# Designing a minibinder for the molybdopterin synthase sulfur carrier subunit

How can a small protein cover an oily patch while also satisfying the charges around it? This site on the bacterial molybdopterin synthase sulfur carrier subunit mixes aromatic and aliphatic side chains with arginines and acids. Burying nonpolar surface is generally favorable, but burying a charge without a partner is costly.

Target sequence: MGRQHAPRAHRRRARARGGLVAVLRLFASAREAAGTARDEIPGGTVDAVLDVARQRYGDGFAAVLDTCRVWVNGEPADGGDAVGADDEVAVLPPVSGGA

Starting binder, 79 residues: SREEILKKLREKLERLKEYAKSASWETLAKIAKEPDGGRLFRTKDGFEGYFIKRSDNIVEVIAKAPNGEELSYEIRKAQ

Structure prediction before any mutation:
């Protein structure tokens, strides 16, 4: 007779359809390069979401993305920032030149 | 509090203005025509930001608070 190792019950909050993903929003030239305004990508970090986008949309999109600002929920974001369900990752096409 | 909401509303508008002033006119106009009505963001606490094309030469930048208050700023096409 021994103790069994039972899996812990999954306690993550239930999510609506698409709730396990971050929403990627693509504007202007980024939208044109990707061929879509919106996608749903598994959460993680900002960098992880953007890497999936590069794979989905190809090198033309990746080049545009390298020149864009990235916001999460209306705030400037760093590549290491966490993103998950209910988050919007916005790709905003480039500013015109430096200051 | 309402005063804290207004402070955040001003901060969101300033961020939108900073981006809008730095973006090309073509970019502003394209964002204002996006299917979601030009919405750039929605924050977890209910603030939203928009670009609205008002004319061939004017895009309006709008920040909207969860209590319904708004602030706006006009961007005119550069010559």
């Amino acid at each position: 007779m021994g103790r069994q190792h039972a899996p812990r019950a999954h306690r993550r909050r239930a999510r609506a359809r698409g709730g396990l993903v971050a929403v990627l929003r693509l504007f202007a030239s980024a939208r044109e390069a990707a061929g879509t305004a919106r996608d749903e990508i598994p959460g993680g970090t900002v960098d992880a979401v953007l890497d999936v986008a590069r794979q989905r949309y190809g090198d033309g999109f990746a080049a545009v993305l390298d020149t864009c600002r990235v916001w999460v929920n209306g705030e400037p974001a760093d590549g290491g920032d966490a993103v998950g369900a209910d988050d919007e990752v916005a790709v905003l096409p480039p500013v015109s030149g430096g200051a | 509090s309402r005063e804290e909401i207004l402070k955040k509303l001003r901060e969101k508008l300033e961020r939108l203005k900073e981006y809008a002033k730095s973006a090309s006119w073509e970019t502003l106009a394209k964002i204002a025509k996006e299917p979601d009505g030009g919405r750039l963001f929605r924050t977890k606490d209910g603030f939203e930001g928009y670009f609205i094309k008002r004319s061939d030469n004017i895009v309006e930048v709008i920040a909207k608070a969860p209590n319904g208050e708004e602030l706006s700023y006009e961007i005119r096409k550069a010559q």

All structures and binding effects here are computed, with none measured in the laboratory.

Initially, the binder's first helix lies against target W71, L92 and V95, and its second helix meets target F27 and P93. A loop and strand follow, reaching target R25, R31 and E88. Each candidate makes three swaps in the baseline, the best design so far, so an outcome belongs to all three together.

## D36→Q, L40→N, T43→Y

Probably, these swaps leave the binder holding the target less tightly. Binder Q36 gives up the salt bridge to target R25. In the strand, N40 trades packing on target L92 for a backbone hydrogen bond to R25, while Y43 settles against target G74. The new contacts apparently do not repay the lost charge pairing and nonpolar contact.

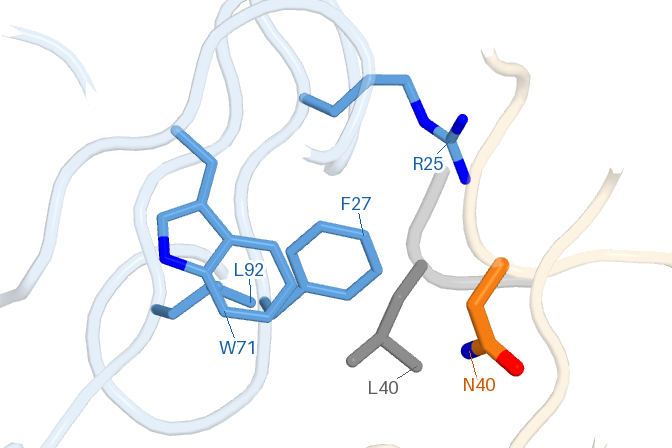
Binder L40→N near target R25, F27, W71 and L92, with the old side chain gray, the new one orange and target residues blue. These views use one predicted model apiece and draw its polar contacts as dashes; some don't hold up in repeat predictions, and the text doesn't count them.

## R15→K, D36→N, R39→W

The predicted verdict is a large loss. Binder K15 keeps the salt bridge to target E75, but neutral N36 only grazes target R25. Binder W39 lies against R25 and cannot pair with target E88 as arginine did. Salt bridges to target R69 and D87 also disappear, so depleted charge pairing is a plausible cause.

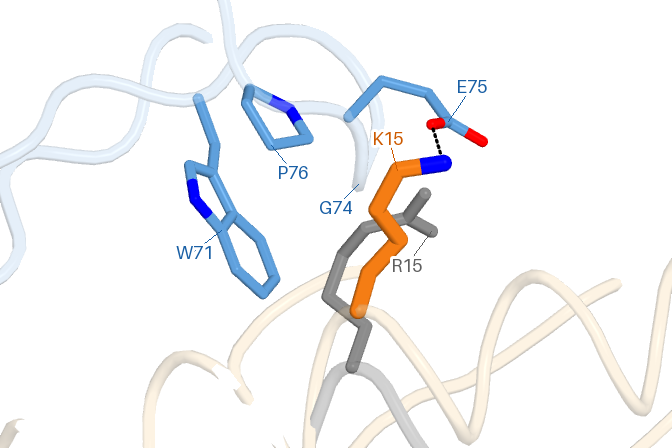
Binder R15→K beside target W71, G74, E75 and P76.

## R15→V, E34→W, R42→N

The computed effect is strongly unfavorable for binding. The swaps remove the charges that paired binder R15 with target E75 and binder E34 with target R31; binder R42 was peripheral. The candidate has no reliable bound arrangement, so its new contacts cannot be interpreted.

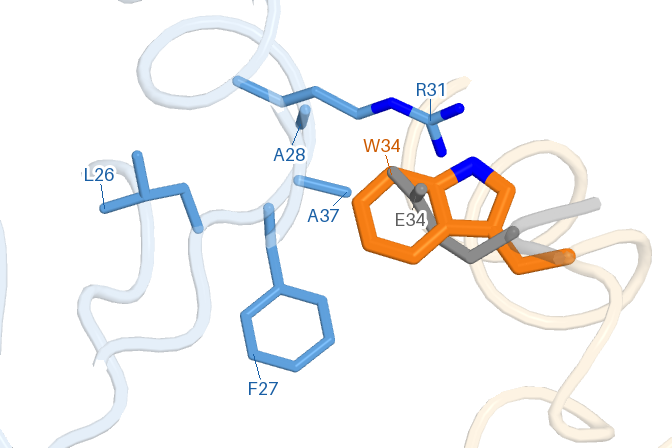
Binder E34→W with target L26, F27, A28, R31 and A37.

## R15→Y, L16→F, R39→K

This candidate probably binds much less tightly. Binder Y15 preserves the packing on target W71, E75 and P76, and F16 adds contact with W71. However, tyrosine forms no salt bridge to E75, and binder K39 misses target E88 despite its positive charge. More aromatic contact does not rescue this combination.

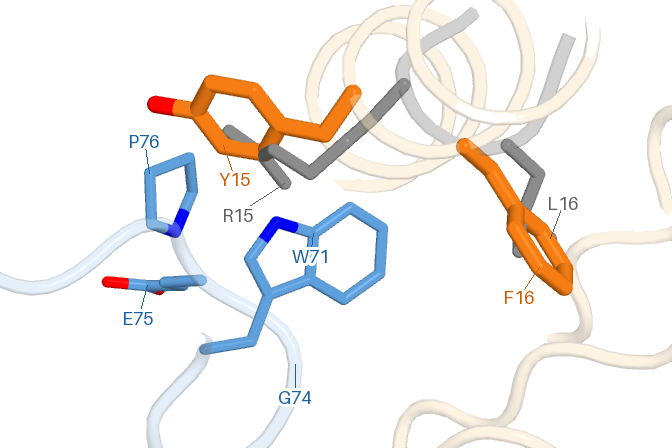
Binder R15→Y and L16→F against target W71, G74, E75 and P76.

## R15→F, Y19→H, R39→Q

The model's verdict is a large loss, with no convincing placement on the target. In the baseline, binder Y19 packs on target R69, W71 and L92 and hydrogen-bonds to the P93 backbone. Histidine is shorter and may not span that surface, while the other swaps remove partners for target E75 and E88.

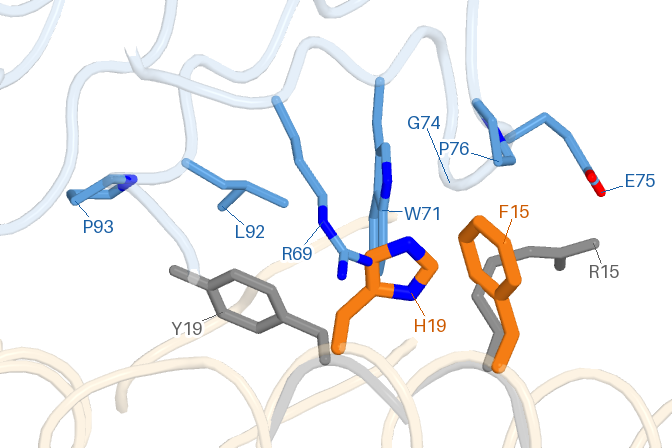
Binder R15→F and Y19→H, overlaid on the earlier design's pose, with target R69, W71, G74, E75, P76, L92 and P93.

## E34→Y, L40→I, F41→E

The expected effect on binding is very unfavorable, and the docking is too uncertain to read. Binder L40→I preserves nonpolar character, but Y34 cannot form a salt bridge with target R31. Binder F41→E puts a charge where a ring lay against target W71 and G74, which may be costly to bury.

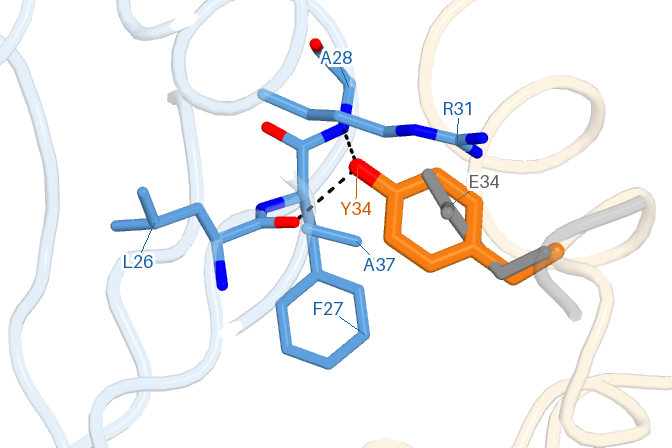
Binder E34→Y near target L26, F27, A28, R31 and A37.

## D36→G, R39→Y, F41→L

These swaps likely weaken binding greatly. Binder L41 retains phenylalanine's contacts with target W71 and G74. The clearer changes lie in the loop: G36 loses target R25, and Y39 rests on R25 but gives up target E88. Glycine may also loosen the loop.

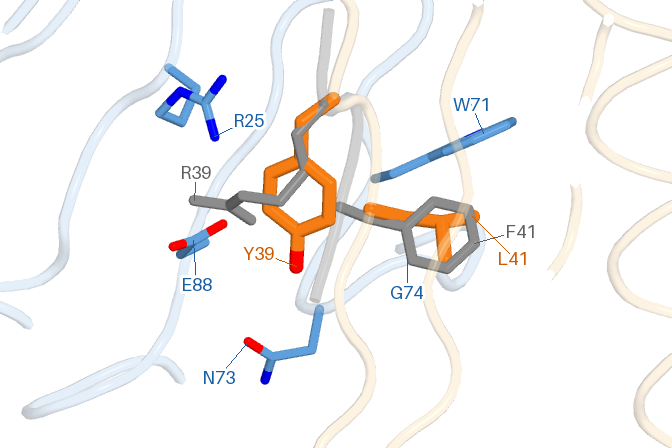
Binder R39→Y and F41→L among target R25, W71, N73, G74 and E88.

## Y19→I, I31→V, K44→Y

The prediction is a large loss, without a dependable complex. Binder I19 lacks the ring and hydroxyl that served the surface around target W71 and P93. Binder V31 shortens a side chain that touched target F27, and Y44 removes the charge paired with target D87. Any of these could contribute.

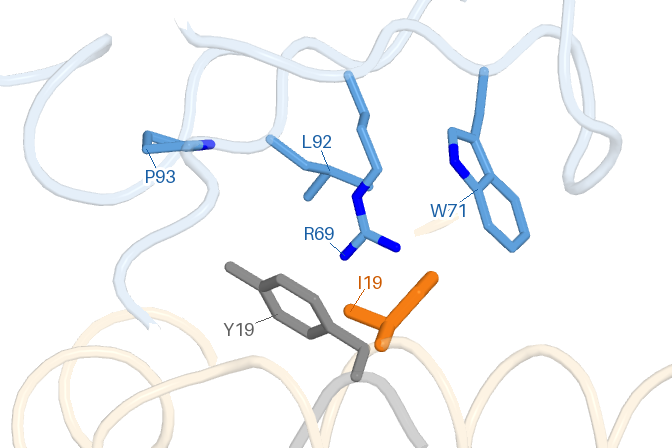
Binder Y19→I with target R69, W71, L92 and P93.

## R15→V, R39→I, R42→K

The modelled effect is roughly neutral for binding, and the baseline stays. Binder V15 still packs on target W71 and P76, but the salt bridges from positions 15 and 39 are gone, and K42 remains peripheral. Meanwhile, binder L40 gains target F27 and W71, and binder K12 hydrogen-bonds to the target N73 backbone. These gains may compensate, so neither salt bridge appears indispensable.

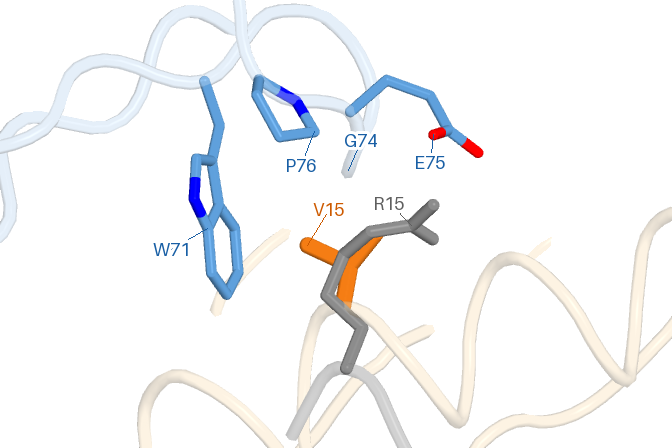
Binder R15→V beside target W71, G74, E75 and P76.

## Y19→F, D36→E, R42→K

Binding probably becomes weaker. Binder F19 keeps target W71 and L92 but loses R69 and the hydrogen bond to the P93 backbone. Binder E36 only brushes target R25, and K42 changes little. The missing hydroxyl may matter, although the lost salt bridge at position 36 could also explain the result.

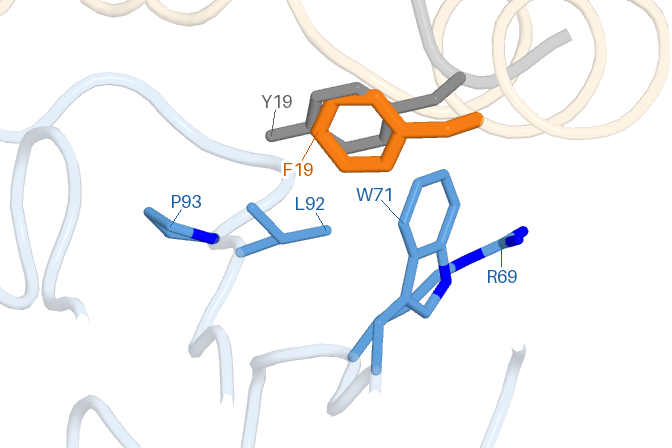
Binder Y19→F against target R69, W71, L92 and P93.

## S22→K, A23→L, G37→Q

The computed verdict is a gain, and this candidate becomes the baseline. Binder K22 gives up serine's hydrogen bond to target R69, keeps V95 and adds a backbone-to-backbone hydrogen bond with S96. Binder L23 skims target P93 to V95, while Q37 finds no stable partner.

Elsewhere, binder E18 loses target R69, but binder Y19 gains target V95 and binder I31 gains target P93. A closer fit along this largely nonpolar target loop may explain the improvement.

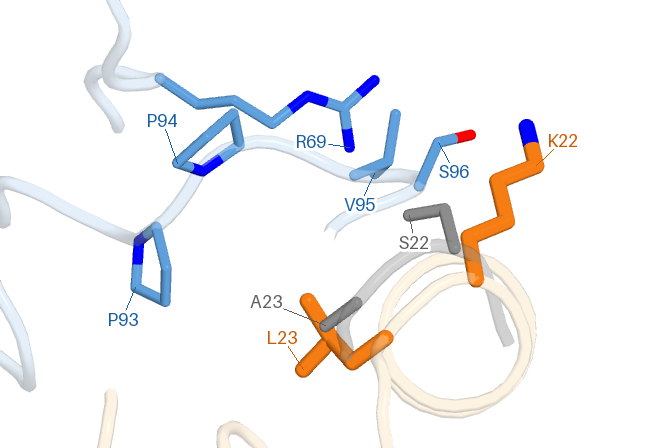
Binder S22→K and A23→L alongside target R69, P93, P94, V95 and S96.

## E34→D, L40→I, T43→S

The predicted effect is favorable for binding, so all three swaps carry forward. Binder I40 touches target F27, W71 and L92, where leucine reached only L92, and binder F41 shifts from target W71 to N73. Binder D34 loses glutamate's contacts with target F27, A28 and R31, while S43 stays marginal.

Broader packing at position 40 may help. Yet L40→I also appeared in the large loss with E34→Y and F41→E, so it is no guarantee.

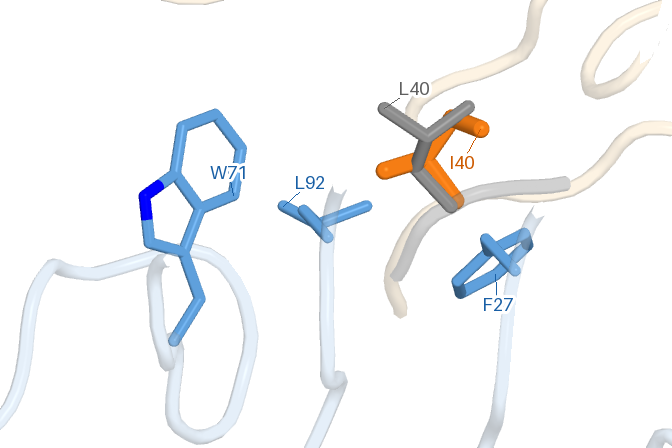
Binder L40→I among target F27, W71 and L92.

## L23→E, I31→V, R42→Q

This candidate likely holds the target far less tightly, and its placement is unresolved. Binder E23 brings a charge toward the target's P93 and P94, while Q42 alters a peripheral position. Binder V31 shortens the side chain that met target F27 and P93. Both candidates containing I31→V fare badly, which suggests, without isolating it, that isoleucine's extra carbon is useful.

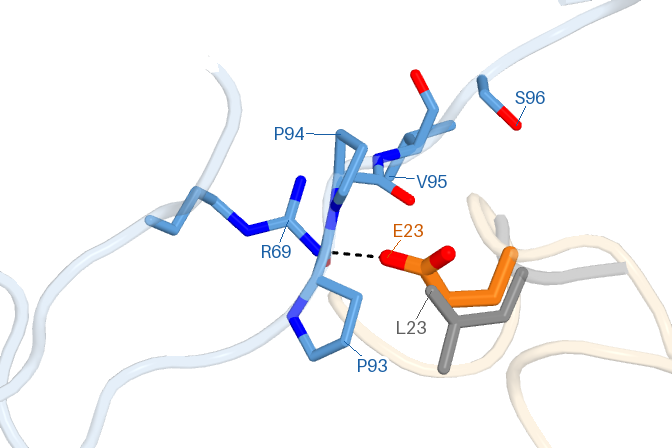
Binder L23→E near target R69, P93, P94, V95 and S96.

## R15→V, K22→S, R42→K

The modelled verdict is a large loss. Binder V15 retains only target W71, S22 loses the hydrogen bonds to target S96, and K42 stays peripheral. Binder Y19, T27 and I31 lose packing on target V95, P93 and F27, respectively. Since R15→V and R42→K were tolerated together earlier, suspicion falls on K22→S, although the surrounding sequence also differs.

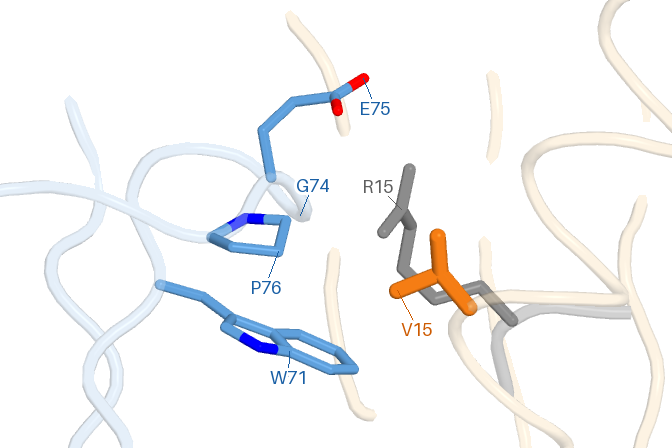
Binder R15→V with target W71, G74, E75 and P76.

## T27→I, D36→E, G38→V

The expected effect on binding is favorable, making this the new baseline. Binder D36 had only slight contact with target R25. Now E36 makes a backbone hydrogen bond to R25, forms a salt bridge with target R31 and packs on target A37. Binder I27 offers target P93 a wholly nonpolar side chain, and V38 has no persistent contact.

Binder L23 also settles on P93 and binder Q37 hydrogen-bonds to the target A28 backbone, though binder I40 releases target W71 and L92. D36→E made none of its present contacts earlier, so its value probably depends on how the loop sits.

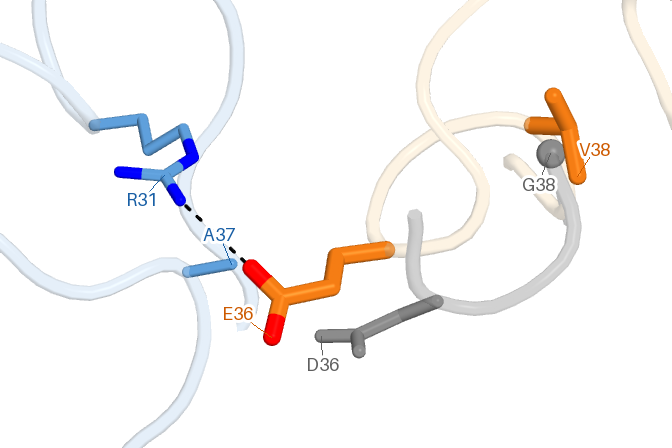
Binder D36→E and G38→V near target R31 and A37.

## L16→E, L23→A, Q37→R

Probably, these swaps leave binding much weaker, and no trustworthy complex emerges. Binder E16 places an acid where leucine packed on target W71, and A23 shrinks the side chain covering target P93. Binder R37 replaces a glutamine that met target F27 and A28, and may be repelled by target R25 and R31.

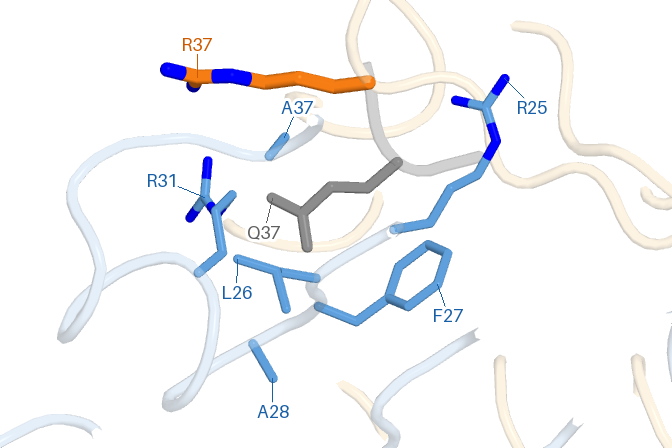
Binder Q37→R with target R25, L26, F27, A28, R31 and A37.

## What the predictions favor at this site

The best design carries S22→K, A23→L, T27→I, E34→D, D36→E, G37→Q, G38→V, L40→I and T43→S. It is predicted to bind far better than the starting design, with a confidently modelled interface.

Final sequence: SREEILKKLREKLERLKEYAKKLSWEILAKIAKDPEQVRIFRSKDGFEGYFIKRSDNIVEVIAKAPNGEELSYEIRKAQ

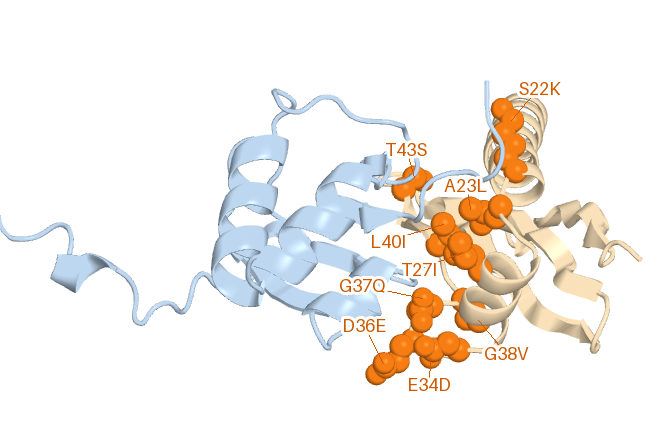
The whole final complex, with the target pale blue, the binder pale orange and side chains that differ from the start as orange spheres.

The predictions favor nonpolar cover at the center. Binder L16 and the long R15 side chain rest on target W71. Binder L23, I27 and I31 surround target P93, while I31 and I40 meet target F27. Tyrosine suits binder position 19, combining broad packing with a hydrogen bond to the P93 backbone. Next to that patch, binder K22 engages target V95 and S96, and binder F41 covers target N73 and G74.

Around the edge, the predictions favor complementary charges. In the final model, binder D34 and E36 both pair with target R31, and neutral binder Q37 bonds to the target A28 backbone. Basic side chains answer the target's acids: binder K12 and R15 meet E75, K30 meets E32, R39 meets E88 and K44 meets D87.

The swaps to avoid, judging from their combined predicted effects, put acids at binder positions 16, 23 or 41, shorten I31, replace Y19, or exchange the charged residues at 15, 34 or 39 for aromatic rings. An edge salt bridge can sometimes be spared, apparently when contacts improve elsewhere.